Biochemist: The target is a bacterial PaaI family thioesterase: MPFTKRLGVQVLEHGRDVVTSRLAWDESLCTVGGVMHGGVLMSLADATAAVCAFLNLPDGAKGTTTIESKTNFLRAVRQGYATATSRPLHAGRTVIVVETEVRDDAGKLAAKVTQTQAVLS

The starting antibody Fv is: VH: QVQLQESGAGLVKPSETLSLTCGVAGGSINDSLWSWIRQPPGKGLEWIGEILYKGYKKYNPSLKSRVTISVDTSKSQFSLKLSSVTAADTAVYYCALNVLLSFNAFHMAYWGQGTLVTVSS VL: DIQMTQSPSILSASVGDRVTITCRASQSIDYLLAWYQQKPGKAPTLVIYDADSLLSGVPSRFSGTESGTEFTLTISSLQPDDFATYYCQQNYDSSLTFGQGTKLEIK

Folding the sequences together gives this model.
Amino acid sequence: MPFTKRLGVQVLEHGRDVVTSRLAWDESLCTVGGVMHGGVLMSLADATAAVCAFLNLPDGAKGTTTIESKTNFLRAVRQGYATATSRPLHAGRTVIVVETEVRDDAGKLAAKVTQTQAVLS
Amino acid sequence: QVQLQESGAGLVKPSETLSLTCGVAGGSINDSLWSWIRQPPGKGLEWIGEILYKGYKKYNPSLKSRVTISVDTSKSQFSLKLSSVTAADTAVYYCALNVLLSFNAFHMAYWGQGTLVTVSS
Amino acid sequence: DIQMTQSPSILSASVGDRVTITCRASQSIDYLLAWYQQKPGKAPTLVIYDADSLLSGVPSRFSGTESGTEFTLTISSLQPDDFATYYCQQNYDSSLTFGQGTKLEIK
């Protein structure tokens, strides 16, 4: 995804049970007032969850596509990194649901994302 | 760290099945994307296919009808079978581990040493 | 599928030279291009991914660039360890393809 490269997203860990990535705070990624844009957090979570879903594909699948993503924003990120951790909540033949927690450097929950991926055959 | 070792018969008769195994040490076979690649003597590289655990698989279209890639998690191995071989299938065969270095694509960052398979009467 | 055409097929150069190897894709692949180095009797090793990103541990004398469908591997000051065959590989399509290779030989 060219977009994740443009944002500077770093993959920290990947496996079927957990995918971890992070994104550095940068002034260019903020709203007025120095808060990391909610859309940036959504983009970080989306990319991380997509890898998690891919690693949980069943036999015969060609890939996934996102059907739905819901984000609850709970805390601002004003410095350091936003770190996303994605885990499969459900991995079926036709649907994969991934839950992603975005945390700041102090470990405080900044956003929680639930994402539904359709399995393409 | 992660170590890959190809093994199998070095000589296969025409029309028979080429069968190779890649042993995986120092990592989890369940957590990433594994590939087979071949190189005819003095020629370039040809990607054969890839497998994600026992789920997602993809094969080179030119070989798809003759190729099977599978995983044995209990032995930390994945394997290649290529049916109906001819002299054109003589090559050095490599297994490789794909690593997600960015969200853009998996990259074959770790390779086995390769094993020559000769197809001859 | 996507054809990757490398040039030159053989490049002769001396230690200290700046060398450039080119790879052209038959269609747009964005920046989803990798470069591999292969020494005789050895497996290929990844040098560059995503057109211009050096793998950790690769010397900074290696660099990659892209312009449209043309990709370039440059070695700014050739060292004895750099004489090898180089392959590009596209990651845009799920059916991966390699260039035919460029052999970099000592002059």

Everything said here about structures and binding comes from calculation, not measurement.

With sequential numbering, H: and L: for the heavy and light chains, and no prefix for the target, what does L:Y31→D do?

Structural biologist: It gives a predicted gain and is kept. This CDR-L1 tyrosine lies against P2 and K5 and hydrogen-bonds to the M1 backbone. Aspartate instead forms a salt bridge with K5, suggesting that charge pairing is worth more here than the ring. H:Y56 also gains a backbone hydrogen bond with L57.

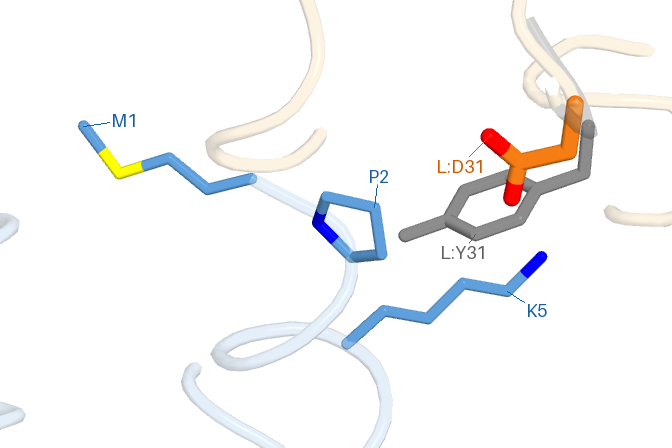
L:Y31→D near M1, P2 and K5, with the old side chain gray, the new one orange and target residues blue. In every panel, a dashed line is a polar contact in that particular model; only those that persist from model to model count as bonds in the text.

Biochemist: What about H:Y53→D?

Structural biologist: That is a large predicted loss against the best design so far. The CDR-H2 tyrosine rests against R16. Aspartate might seem a natural partner for arginine, but the model cannot place this antibody reliably, so contacts offer no explanation.

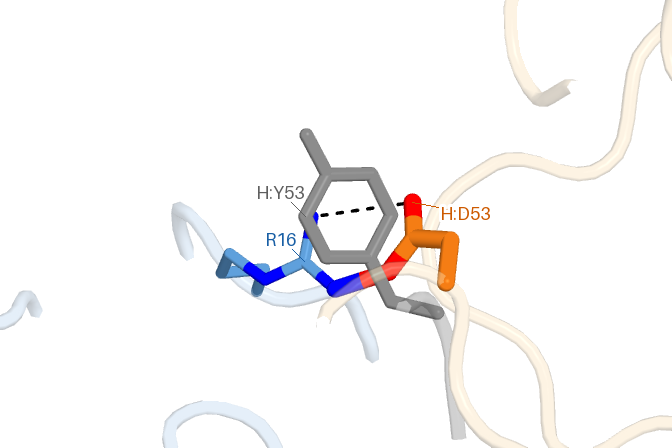
H:Y53→D beside R16.

Biochemist: And H:Y56→R, in the same loop?

Structural biologist: It is far less likely to bind, by the model, and has no dependable bound structure. The tyrosine lies against F54 and L57, a hydrophobic surface that probably suits a ring better than a charge.

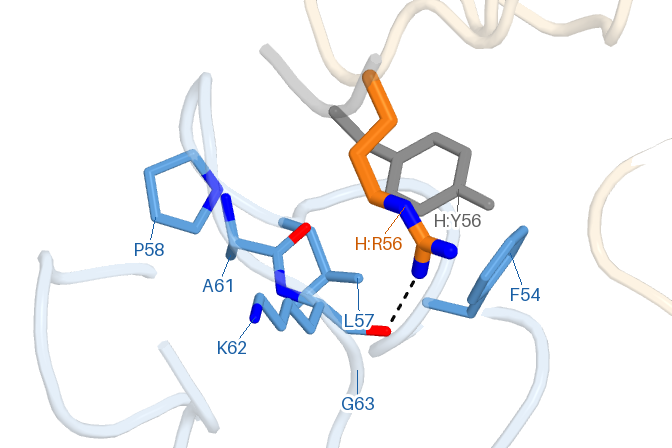
H:Y56→R with F54, L57 and A61.

Biochemist: How does H:L100→I/H:N104→R fare in CDR-H3?

Structural biologist: It is a poorer predicted binder. Leucine contacts V11, H14 and V51, with a backbone hydrogen bond to H14; isoleucine keeps only V51. Arginine trades a hydrogen bond to the M1 backbone for contact with P2, and H:F103 loses T4. Either lost packing or positive charge near K5 could be responsible.

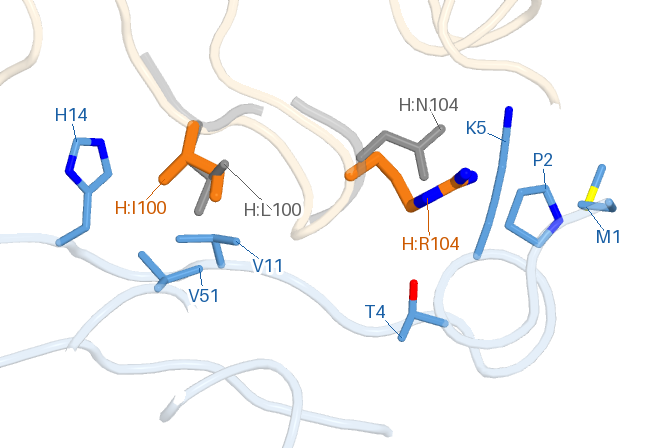
H:L100→I/H:N104→R with M1, P2, V11, H14 and V51.

Biochemist: What happens with H:F103→L?

Structural biologist: A large predicted gain makes this the best design so far. Phenylalanine touches M1, T4, V9, V11, S21, A47, T48 and V51, whereas leucine confines itself to the hydrophobic V9, V11 and A47. Perhaps the ring is too bulky to sit comfortably. H:N104 also shifts its hydrogen bond from M1 to T4, and both it and L:D31 reach P2.

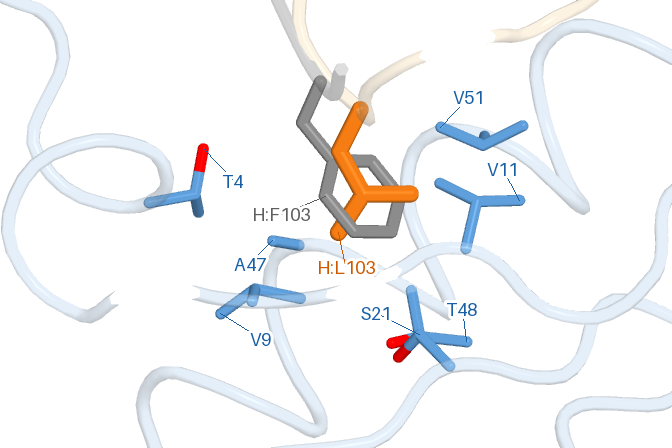
H:F103→L among V9, V11, A47 and V51.

Biochemist: From there, what about H:K54→T/H:N104→E?

Structural biologist: The calculation favors it, and both substitutions stay. In CDR-H2, lysine only grazes D59, while threonine meets N56 and L57 and hydrogen-bonds to the L57 backbone. Glutamate gives up the T4 bond but lies against P2 and the oppositely charged K5. Elsewhere, H:L33 reaches F54, H:Y56 reaches A61, and H:Y53 hydrogen-bonds to N56. Neither substitution can take sole credit.

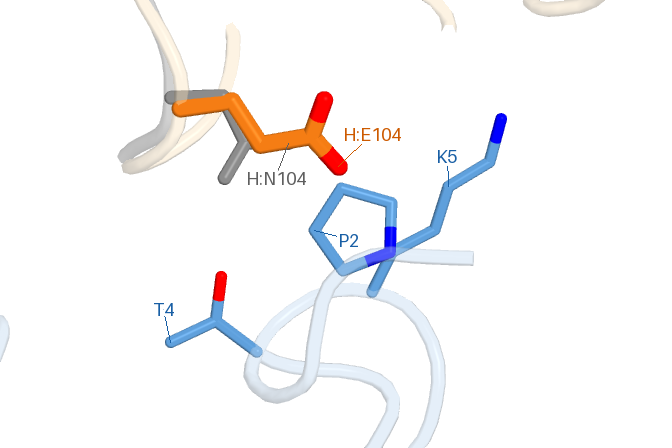
H:N104→E beside P2, T4 and K5.

Biochemist: And H:Y53→A/H:L103→I?

Structural biologist: This is a better predicted binder and is carried forward. Alanine loses the N56 bond and most contact with R16. Isoleucine keeps T4, V9, V11 and A47 and adds V51. H:T54 now meets R16 and H:L52 meets F54, although H:Y56 loses K62 and H:E104 loses K5. A better hydrophobic fit or a resettled CDR-H2 could explain it.

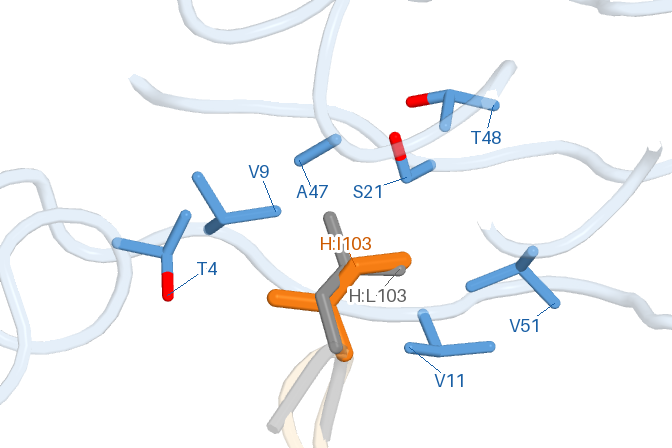
H:L103→I among T4, V9, V11, A47 and V51.

Biochemist: What comes of H:E104→L/L:D52→W?

Structural biologist: The calculation strongly disfavors it. Leucine touches K5 as well as P2, but tryptophan in CDR-L2 abandons a salt bridge with K5 and finds no lasting partner. H:I103 loses T4 and V51, and L:D31 loses P2, though H:N30 gains a hydrogen bond to R16. Removing negative charge around K5 is a plausible cause.

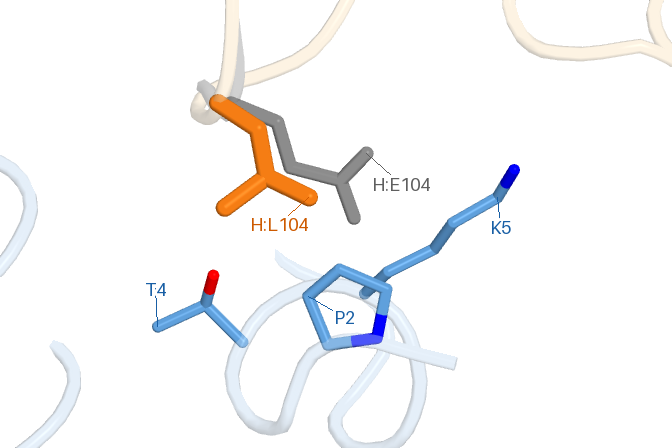
H:E104→L near P2, T4 and K5.

Biochemist: How about H:S32→N in CDR-H1?

Structural biologist: Predicted binding is about the same, so serine stays. Serine just brushes H14 and L55, while asparagine hydrogen-bonds to H14. That bond may only repay the cost of displacing water.

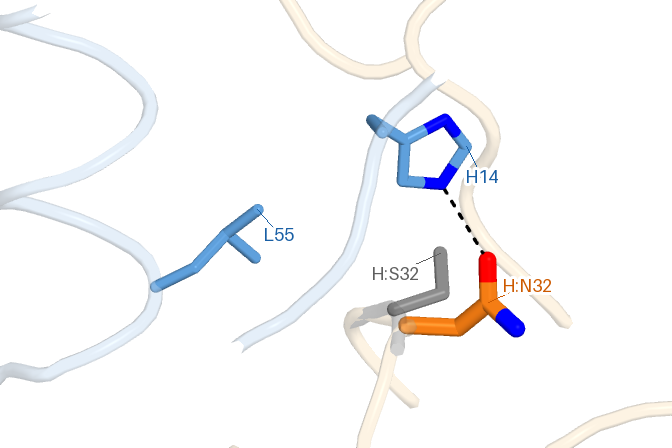
H:S32→N beside H14 and L55.

Biochemist: And H:S102→F?

Structural biologist: It brings a large predicted loss, with no reliable placement on the target. This CDR-H3 serine only skims V11. There may be no room for a ring, though that is inference.

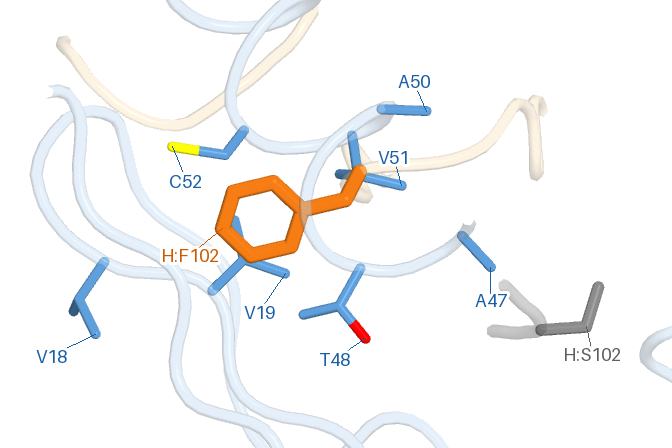
H:S102→F laid onto the earlier design's pose, near V18, V19, A47, T48 and V51.

Biochemist: What does H:T54→S/H:K58→N do?

Structural biologist: It leaves the prediction essentially level and is not adopted. Serine keeps the N56 contact and L57 backbone bond but loses R16, while asparagine drops lysine's faint contact with K62. H:Y56 gains K62 and a backbone bond with L57, possibly compensating.

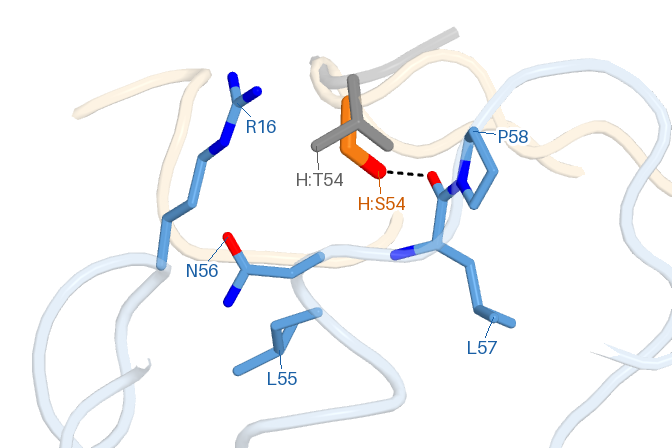
H:T54→S with R16, N56 and L57.

Biochemist: And H:T54→S alone?

Structural biologist: Again the model sees little difference, and threonine stays. Serine makes the same contacts as in the pair, and H:Y56 again gains its L57 bond. Threonine's methyl group appears dispensable.

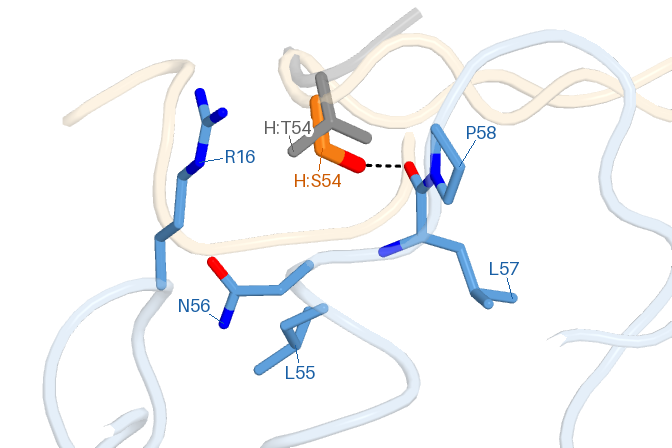
H:T54→S alone, beside R16, N56 and L57.

Biochemist: What about H:T54→W/H:E104→Q?

Structural biologist: That design is less likely to bind, by the model. Tryptophan retains R16 but loses N56 and the L57 backbone bond. Glutamine still touches P2 but carries no charge. Either change could account for the result.

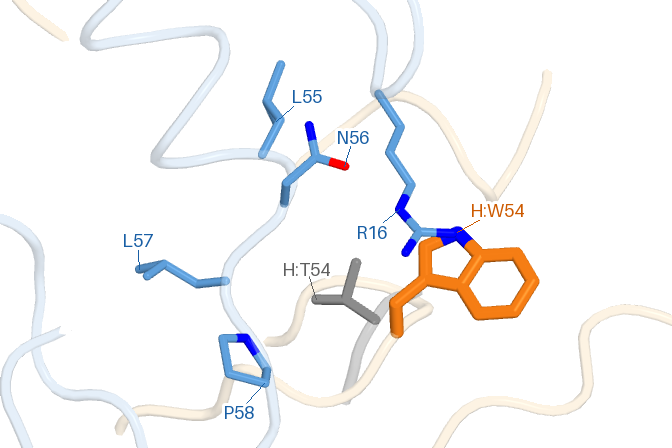
H:T54→W near R16, N56 and L57.

Biochemist: How does H:L52→F compare?

Structural biologist: It is a much poorer predicted binder. This CDR-H2 leucine nestles against F54 and L55; phenylalanine keeps L55 but exchanges F54 for R16. H:L33 also loses F54, H:T54 loses N56 and H:Y56 loses A61, suggesting that the larger ring displaces its neighbors.

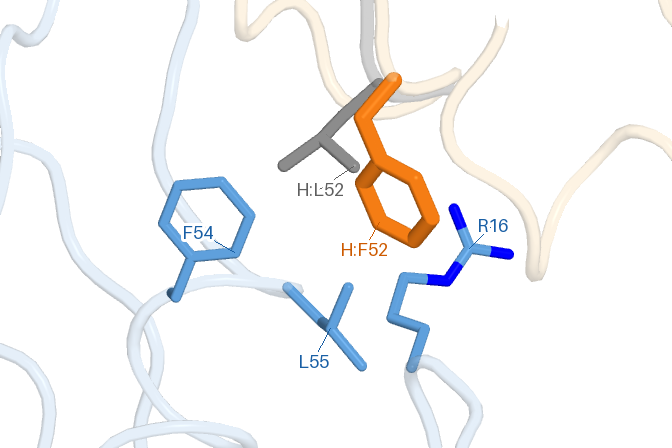
H:L52→F with R16, F54 and L55.

Biochemist: And H:G55→N/H:F106→I?

Structural biologist: The pair is heavily disfavored by the calculation, which finds no trustworthy complex. The CDR-H2 glycine sits at the edge of P58 and D59, while the CDR-H3 phenylalanine spans H14, V51, F54 and L55. Losing either glycine's backbone freedom or the ring's reach might be costly.

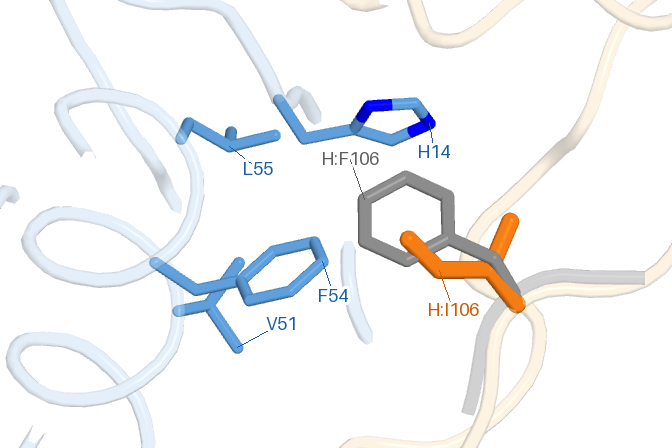
H:F106→I among H14, V51, F54 and L55.

Biochemist: What does H:E104→L do by itself?

Structural biologist: The predicted loss is large, even though leucine keeps P2 and adds K5. This substitution is therefore harmful in the model without L:D52→W. Glutamate's charge or polarity probably suits the surroundings of K5, even without a direct salt bridge.

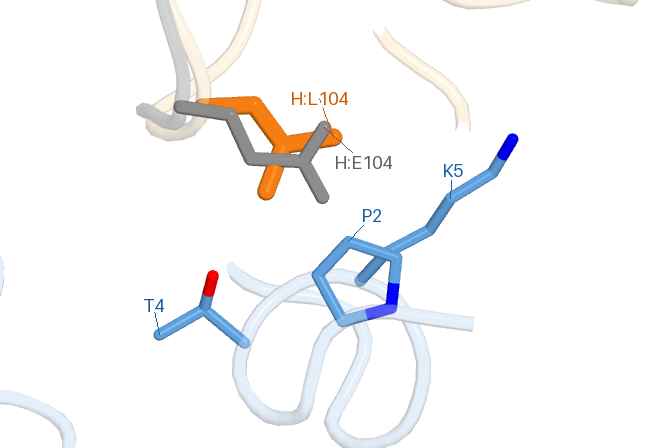
H:E104→L alone, beside P2, T4 and K5.

Biochemist: And H:V99→Y/L:D50→F?

Structural biologist: It gives a predicted loss. The CDR-H3 valine hardly reaches H14, and the CDR-L2 aspartate hardly reaches K5. Tyrosine now presses against H14, and phenylalanine meets P2 and K5, with a backbone hydrogen bond to K5. The added contacts do not explain the loss, but removing an acid near K5 might.

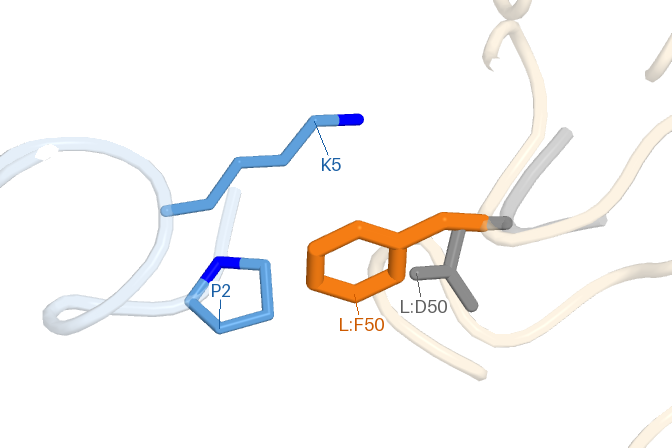
L:D50→F beside P2 and K5.

Biochemist: Which design comes out best overall?

Structural biologist: The one carrying H:Y53→A/H:K54→T/H:F103→I/H:N104→E/L:Y31→D. It is a far better predicted binder than the start, with a confidently modelled interface.

Its sequence is: VH: QVQLQESGAGLVKPSETLSLTCGVAGGSINDSLWSWIRQPPGKGLEWIGEILATGYKKYNPSLKSRVTISVDTSKSQFSLKLSSVTAADTAVYYCALNVLLSIEAFHMAYWGQGTLVTVSS VL: DIQMTQSPSILSASVGDRVTITCRASQSIDDLLAWYQQKPGKAPTLVIYDADSLLSGVPSRFSGTESGTEFTLTISSLQPDDFATYYCQQNYDSSLTFGQGTKLEIK

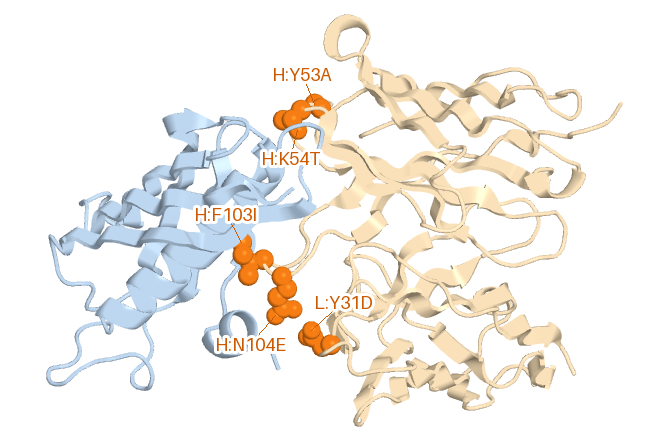
The final complex, with the target pale blue, the binder pale orange and side chains that differ from the start as orange spheres.

Biochemist: So what does this target want from a binder?

Structural biologist: The predictions favor closely fitted hydrophobic side chains at the center. That means an aliphatic residue such as H:I103 against V9, V11 and A47, with H:L100 and H:F106 covering H14 and V51, and H:L33, H:L52 and H:Y56 surrounding F54.

At the edges, they favor the acids L:D31, L:D52 and H:E104 around P2 and K5, and threonine or serine at H:54 to bond with the L57 backbone. H:K57 pairs with D59, and H:D31 bonds with H14 and R16, though no substitution tests either.

They argue against bulky rings at H:52, H:102 and H:103, aspartate at H:53, arginine at H:56, and hydrophobic replacements for the acids near K5. Fit and charge appear to matter more than simply touching more of the target.